# An antibody Fv against a DUF488 domain-containing protein

## The starting interface

The starting design was an antibody Fv that rested on the loops and helices of a DUF488 domain-containing protein, using both variable domains. No experiments informed this work: all structures and effects on binding were computed.

Target sequence: MFKIKRVYDTPSKDDGFRVLVDRIWPRGLSKETARIDLWLREIAPSAGLRKWFGHDPAKWPTFKTRYEKELDSKSALIEELLTLEKNYGIVTLVYGARDTEHNNAVVLKEYLETRKKGRSLNNCSSH

Starting design: VH: QVQLQQSGTELMRPGASVKISCKAFGYNLRSEDINWMKQRPGQGLDWIGYIQLFIGYTTNNRKFKGKATLTVDRSSSTAYMELSSLTSEDSAVYYCARADEDGGEGLYWGQGTLVTVSA VL: DIVLTQSPTYLAVSLGQRATISCRASESVLDYDDNELHWYQQKPGQPPKLLIYRADNLKSGIPARFSGSGSRTDFTLTINPVETDDVATYYCQQDYSTVITFGSGTKLEIK

This is the structural model for those sequences.
Amino acid sequence: MFKIKRVYDTPSKDDGFRVLVDRIWPRGLSKETARIDLWLREIAPSAGLRKWFGHDPAKWPTFKTRYEKELDSKSALIEELLTLEKNYGIVTLVYGARDTEHNNAVVLKEYLETRKKGRSLNNCSSH
Amino acid sequence: QVQLQQSGTELMRPGASVKISCKAFGYNLRSEDINWMKQRPGQGLDWIGYIQLFIGYTTNNRKFKGKATLTVDRSSSTAYMELSSLTSEDSAVYYCARADEDGGEGLYWGQGTLVTVSA
Amino acid sequence: DIVLTQSPTYLAVSLGQRATISCRASESVLDYDDNELHWYQQKPGQPPKLLIYRADNLKSGIPARFSGSGSRTDFTLTINPVETDDVATYYCQQDYSTVITFGSGTKLEIK
Repeated sequence: MFKIKRVYDTPSKDDGFRVLVDRIWPRGLSKETARIDLWLREIAPSAGLRKWFGHDPAKWPTFKTRYEKELDSKSALIEELLTLEKNYGIVTLVYGARDTEHNNAVVLKEYLETRKKGRSLNNCSSH
Repeated sequence: QVQLQQSGTELMRPGASVKISCKAFGYNLRSEDINWMKQRPGQGLDWIGYIQLFIGYTTNNRKFKGKATLTVDRSSSTAYMELSSLTSEDSAVYYCARADEDGGEGLYWGQGTLVTVSA
Repeated sequence: DIVLTQSPTYLAVSLGQRATISCRASESVLDYDDNELHWYQQKPGQPPKLLIYRADNLKSGIPARFSGSGSRTDFTLTINPVETDDVATYYCQQDYSTVITFGSGTKLEIK
């Protein structure tokens, strides 16, 4: 199961394995207080894409499409996240953005769920 | 207390290989990346690459592809860098580094490992 | 790769005076509100030590006479007043891009 959670929200045992998916470490949080199990900075949107997006909700549909395209070239990291979910049961993608609906973790979670579902359909359709 | 401990000085011949270690200490080492840097005498700093200590994922500078191989031993929280086909150009101090705990992705550096390659 | 150009290469300053070191990036390192540009001090035989992170944040334990300023492509490290303990080489570094790069360094001396 993949979940998302803002890094500034209190960590919970229900979070399972906590993966920070931002390029930048959250301001004002030590590694001890953030309770991050894995910082996967290389899965984050590119610097150019982040600069262009600038947290502008009007750009959200294009941001989503462009970030999904970037993820297509990061299959090794996607497979690592799918393996973590298999091994730990719950993986929480942790992010810093204030906008809880229009951020990279939302896109990444949807991307991972689609890849996980596609793997299940392929297995079921084998003859 | 020491946060990174590197292996000692290496005196090597051309054509040989050398493996340098970097042991990480502290809280929650599974969240750590180890970066590697090269510094030749009187010259600046070159980033070699990094390795994620838990999953072993690596990113290398293209300048060091085929020269430097990064690995990790998860049980000992030790990162390794192997330099192959050594030449005099590989004579340098090699540093490992991790994100500084309260330095906003600024680096905390190990003490350095001197590698000398001579005939 | 983002090229960081430091100036001057060598800087001689009298005790008690101000030292100013420049770092220019070949492209902007501003990510949202943060400039991904850091400053280090390196003394002979020692590893680099973090002084300033994200352009203008003083690392805990570093004397307040060190300060950083600038944004996007143009950055400055200021030491005021200069003390004998400041004799060292200073580097800027960016991690805005995946490939980490360093400035060529500025060697500070007391004249």

Numbering is sequential along each chain. Binder residues are marked VH or VL, and unmarked residues belong to the target.

CDR-H2 lay across target Phe17, Leu38, Glu42, Leu77 and Glu80, while VH Glu105 of CDR-H3 met Ile24, Trp25 and Trp39. Acidic residues faced the target's basic ones: VH Glu32 paired with Lys31, VL Asp31 with Arg50, VL Asp34 with Arg27, and VL Asp95 with Arg41. Each design was compared with the baseline, the best design up to that point.

## The VL loops and CDR-H2

The first design combined VH Tyr27Asp with VL Tyr32Phe. The VH tyrosine had grazed Lys31 and Glu32, and the VL tyrosine had leaned on Arg50 and His55. The predicted grip neither tightened nor loosened, and the baseline stood. VH Asp27 found no lasting partner and VL Phe32 kept only His55, suggesting that neither hydroxyl was essential.

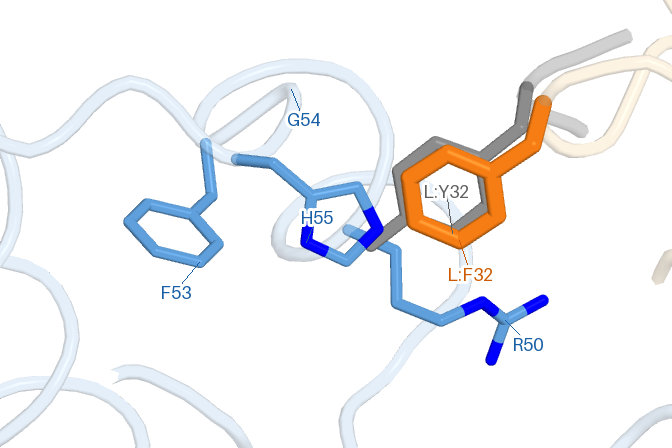
VL Tyr32Phe near target Arg50 and His55, with the old side chain gray, the new one orange and target residues blue. Here and below, any dashes link polar atoms that lie close in one sampled model; a bond that most other predictions lack is treated as absent in the text.

VL Thr98Trp enlarged a CDR-L3 residue that had scarcely reached Arg23 and Glu42. With it, the binder was predicted to grip about the same, and it was not retained. The indole lay against Arg23, Arg41 and Glu42, but covering charged groups may have cost as much solvation as the contact repaid.

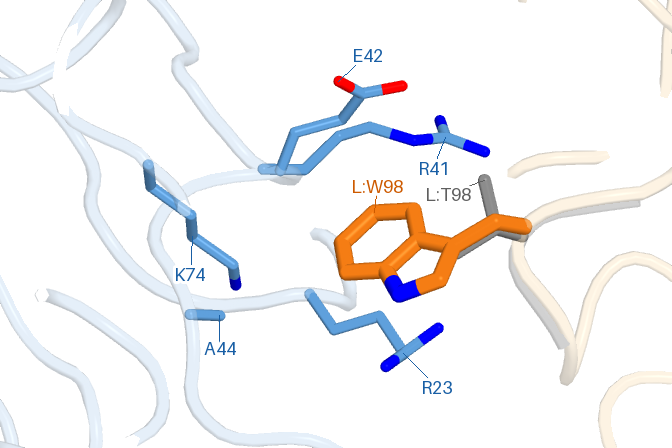
VL Thr98Trp beside target Arg23, Arg41 and Glu42.

VH Phe54Pro/VL Asp34Asn replaced the CDR-H2 ring resting on Phe17 and the CDR-L1 carboxylate paired with Arg27. Introducing these mutations sharply lowered predicted affinity, and they were discarded. The complex could not be modelled reliably, leaving the new contacts unknown. Loss of the aromatic contact, loop distortion by proline or loss of the salt bridge could each have contributed.

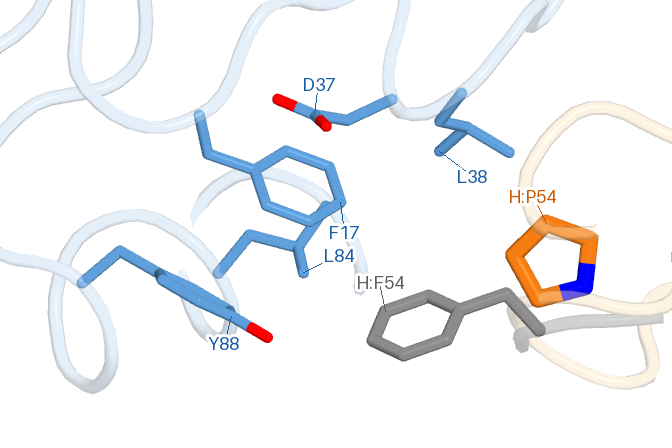
VH Phe54Pro near target Phe17, Leu38 and Tyr88.

In VL Asp31Tyr/Arg54Lys, the aspartate had touched Ile24 and paired with Arg50, while the CDR-L2 arginine had hydrogen-bonded to the Trp25 backbone, close to the like charge of Arg27. The modelled grip was essentially unchanged, as was the baseline. VL Tyr31 lay against Ile24 and Arg50, and VL Lys54 made only glancing contact. New packing, with a salt bridge gained between VH Arg30 and Asp37, may have offset the lost polar bonds.

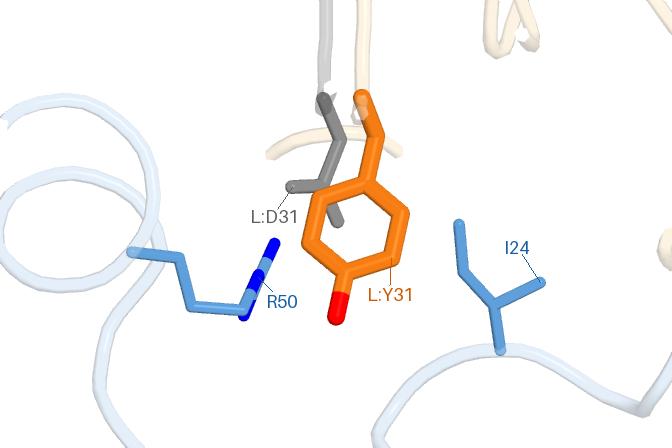
VL Asp31Tyr beside target Ile24 and Arg50.

VH Phe54Tyr added a hydroxyl to the ring on Phe17. The binder was expected to hold the target about as well, and the mutation was set aside. The ring kept its contact and gained a hydrogen bond to Tyr88, which probably did little more than replace one to water.

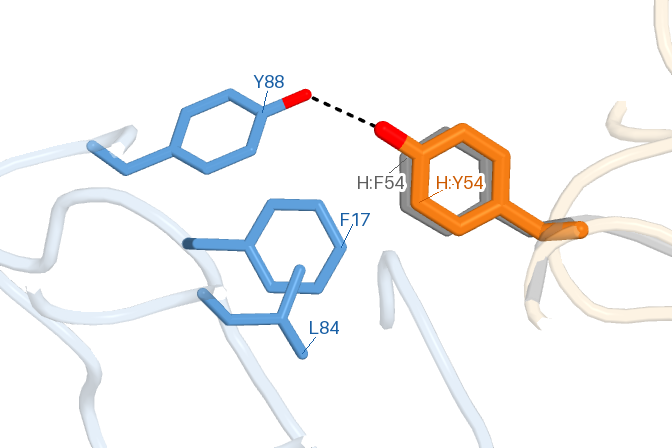
VH Phe54Tyr among target Phe17, Leu84 and Tyr88.

## CDR-H1, CDR-H3 and CDR-L1

VH Asp33Tyr/Gly104Met changed a CDR-H1 aspartate that just brushed Arg41 and a CDR-H3 glycine without a stable contact. The pair raised predicted affinity and became the baseline. VH Tyr33 hydrogen-bonded to the backbones of Trp39 and Arg41 and to Glu42, with its ring against Arg41 and Glu42. VH Met104 settled against Trp25 and Lys31, while VH Glu105 lost its contacts. Both larger side chains plausibly filled unused space, though their contributions were not separated.

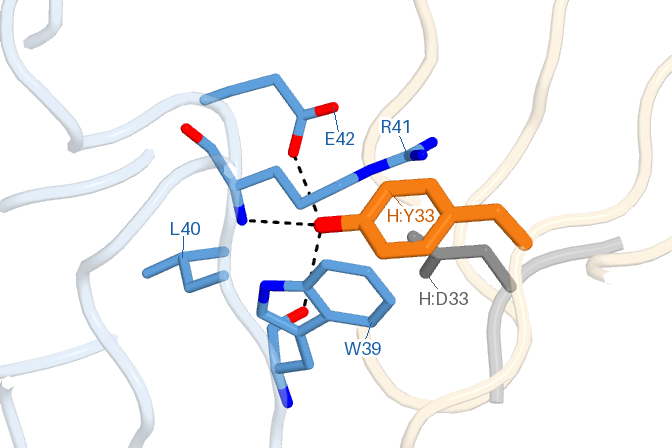
VH Asp33Tyr along target Trp39, Arg41 and Glu42.

VL Tyr32Val removed the ring beside Arg50 and His55. The computed grip was neither tighter nor looser, and the baseline was kept. Valine made no persistent contact, which implied that the ring had contributed little.

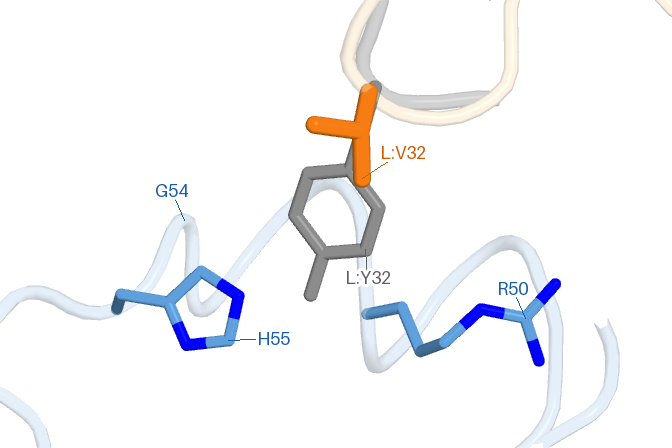
VL Tyr32Val near target Arg50 and His55.

VH Arg30Gly removed a CDR-H1 side chain that had rested against Asp37. With this mutation, the binder gripped worse in the prediction, and it was dropped. Glycine formed a backbone hydrogen bond with Trp39, but VH Ser31 lost its own bond there and VH Met104 left Lys31. A more flexible loop may have unsettled these neighbouring contacts.

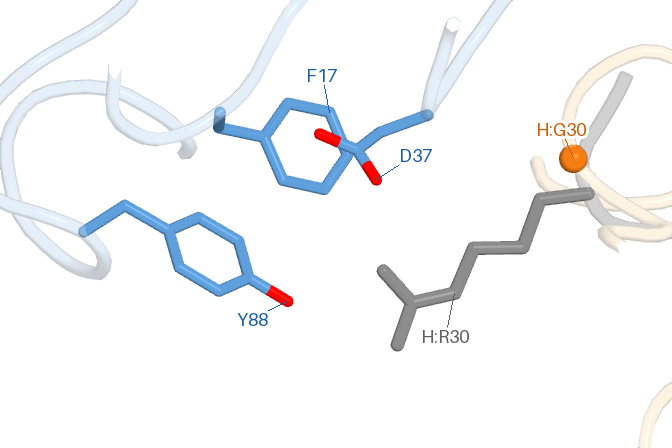
VH Arg30Gly near target Phe17, Asp37 and Tyr88.

VL Ser28Gly altered a CDR-L1 residue that had only skimmed Lys51. Predicted affinity was maintained, and the baseline stayed. Glycine had no regular partner, consistent with a peripheral position.

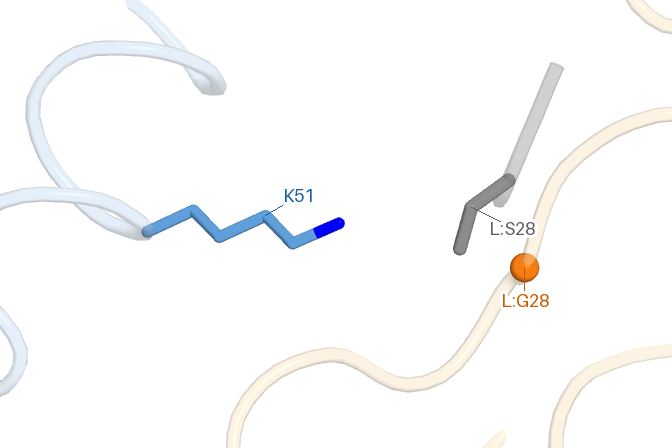
VL Ser28Gly near target Lys51.

## Around the target loop from Ile24 to Ser30

VL Glu36Ile replaced a CDR-L1 carboxylate that, in this baseline, only grazed Ile24. The predicted grip tightened, and the mutation was carried forward. Isoleucine nestled against Ile24, while VL Arg54 regained its bond to the Trp25 backbone and VL Asp95 paired with Arg23. A branched hydrocarbon probably suited this nonpolar neighbour better than a charge that was costly to bury.

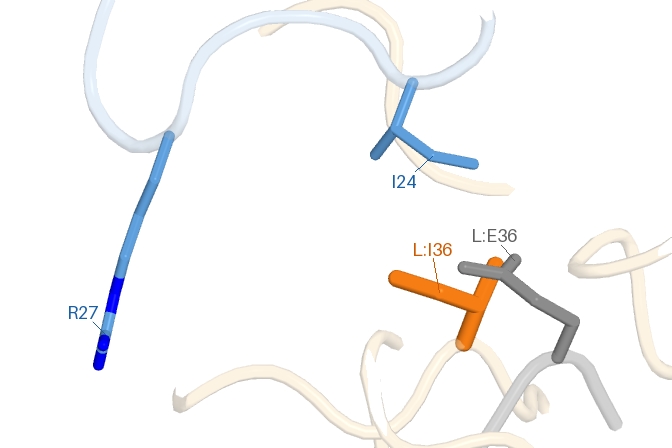
VL Glu36Ile beside target Ile24 and Arg27.

VH Gly103Trp placed a large ring where CDR-H3 had hardly met Trp25 and Leu29. The binder was predicted to grip better, and this design became the baseline. The indole spread over Gly28, Leu29 and Ser30, and VH Arg30 paired with Asp37. The flat ring likely gained by covering loop surface that glycine had left open.

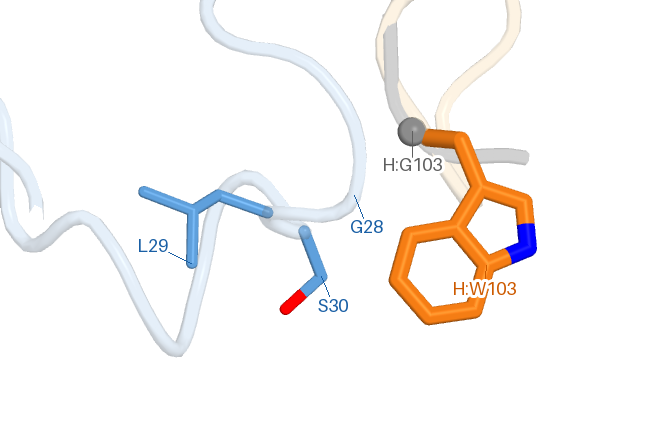
VH Gly103Trp beside target Gly28, Leu29 and Ser30.

VL Asp31Glu lengthened the side chain paired with Arg50. It left computed affinity about where it was and was not adopted. Glutamate preserved the salt bridge and reached Ile24, so either acid seemed adequate.

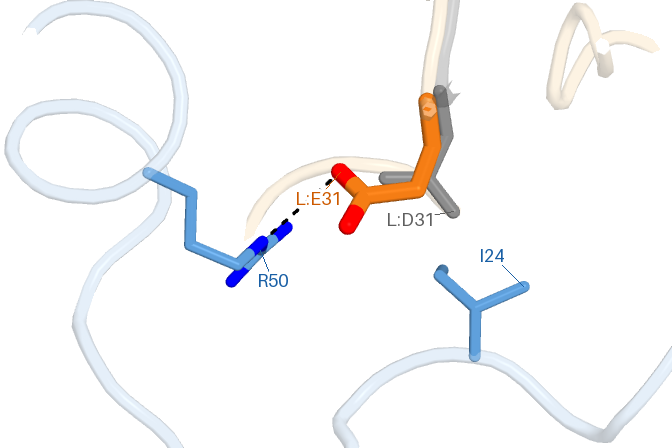
VL Asp31Glu near target Ile24 and Arg50.

## The target segment from Asp37 to Glu42

VH Tyr50Glu/Phe54Trp changed two CDR-H2 rings. The tyrosine had hydrogen-bonded to Arg23 and lain against Arg41, and the phenylalanine had touched Leu38. The modelled grip loosened, and the pair was rejected. VH Glu50 paired with Arg41 but sat near the like charge of Glu42, and VH Trp54 barely reached Leu38. VL Asp95 also lost its salt bridges to Arg23 and Arg41. Competition between acids or a poor fit of the indole could have been responsible.

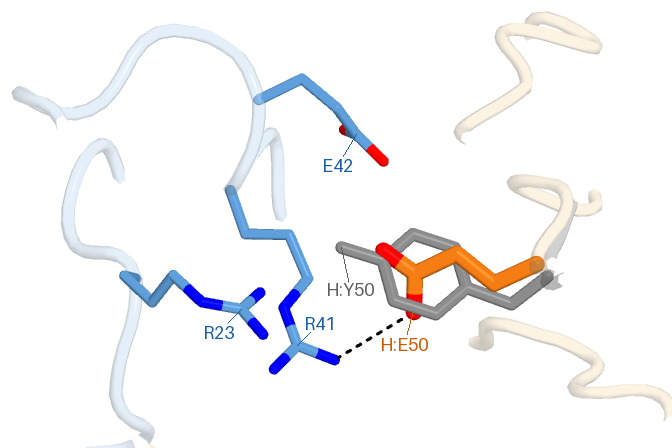
VH Tyr50Glu among target Arg23, Arg41 and Glu42.

VH Tyr33Lys/VL Tyr32Glu replaced the ring bonded to Trp39, Arg41 and Glu42 and the ring bonded to His55. The binder was predicted to grip about the same, so the baseline remained. VH Lys33 kept the Trp39 backbone bond and touched Arg41, while VH Gln52 bonded to Trp39 and Glu42. VL Glu32 bonded to His55 and paired with Arg50. These gains may have balanced the lost tyrosine contacts.

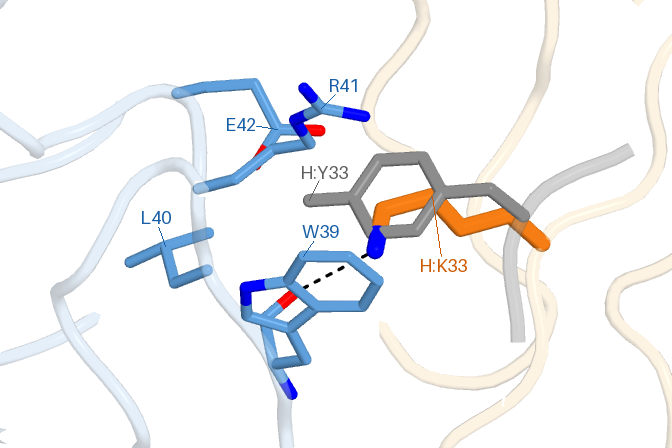
VH Tyr33Lys along target Trp39, Arg41 and Glu42.

VH Arg30Ser/VL Tyr32Asp exchanged the arginine paired with Asp37 and the tyrosine at His55. Introducing the pair raised predicted affinity, and both were kept. VH Ser30 hydrogen-bonded to the Asp37 backbone, VH Ser31 formed a backbone bond with Trp39, and VL Asp32 retained the bond to His55. Serine may have let CDR-H1 approach more closely without the floppiness of glycine, and aspartate may have suited the basic surroundings, but neither was tested alone.

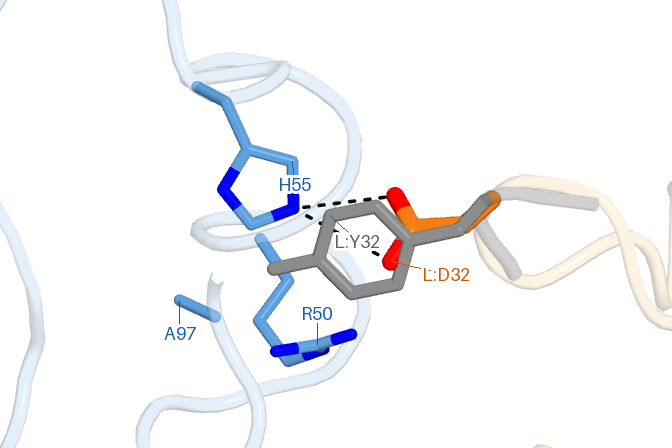
VL Tyr32Asp near target Arg50 and His55.

## What the target favors

The best design overall carried VH Arg30Ser/Asp33Tyr/Gly103Trp/Gly104Met and VL Tyr32Asp/Glu36Ile. Its interface was modelled with confidence, and it was predicted to bind far better than the start.

Final design: VH: QVQLQQSGTELMRPGASVKISCKAFGYNLSSEYINWMKQRPGQGLDWIGYIQLFIGYTTNNRKFKGKATLTVDRSSSTAYMELSSLTSEDSAVYYCARADEDWMEGLYWGQGTLVTVSA VL: DIVLTQSPTYLAVSLGQRATISCRASESVLDDDDNILHWYQQKPGQPPKLLIYRADNLKSGIPARFSGSGSRTDFTLTINPVETDDVATYYCQQDYSTVITFGSGTKLEIK

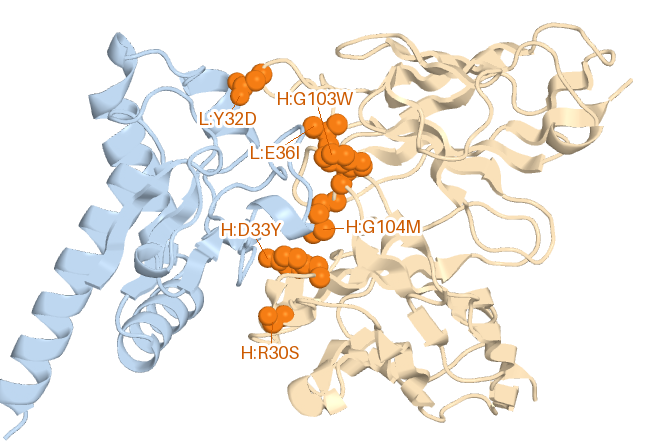
The final complex, with the target pale blue, the binder pale orange and side chains that differ from the start as orange spheres.

The predictions favored nonpolar cover for the target's Ile24–Ser30 loop. The clearest evidence came from isoleucine at VL 36 against Ile24 and tryptophan at VH 103 over Gly28–Ser30, each tested alone. Methionine at VH 104, which finally touched Trp25, Lys31 and Trp39, fitted the same pattern.

Along Asp37–Arg41, the models favored hydrogen bonds to the target backbone from serines at VH 30 and 31 and tyrosine at VH 33, although lysine at VH 33 was tolerated in combination. They also retained tyrosine at VH 50 against Arg41, phenylalanine or tyrosine at VH 54 against Phe17, and acids at VH 32, VL 31, VL 34 and VL 95 facing the basic residues. VL 32 accepted varied side chains, and added contacts from VL 98 brought no predicted benefit.

The predictions argued against glycine at VH 30 and against a carboxylate at VL 36. They also disfavored VH Tyr50Glu/Phe54Trp and, most strongly, VH Phe54Pro/VL Asp34Asn, without showing which member of either pair was responsible.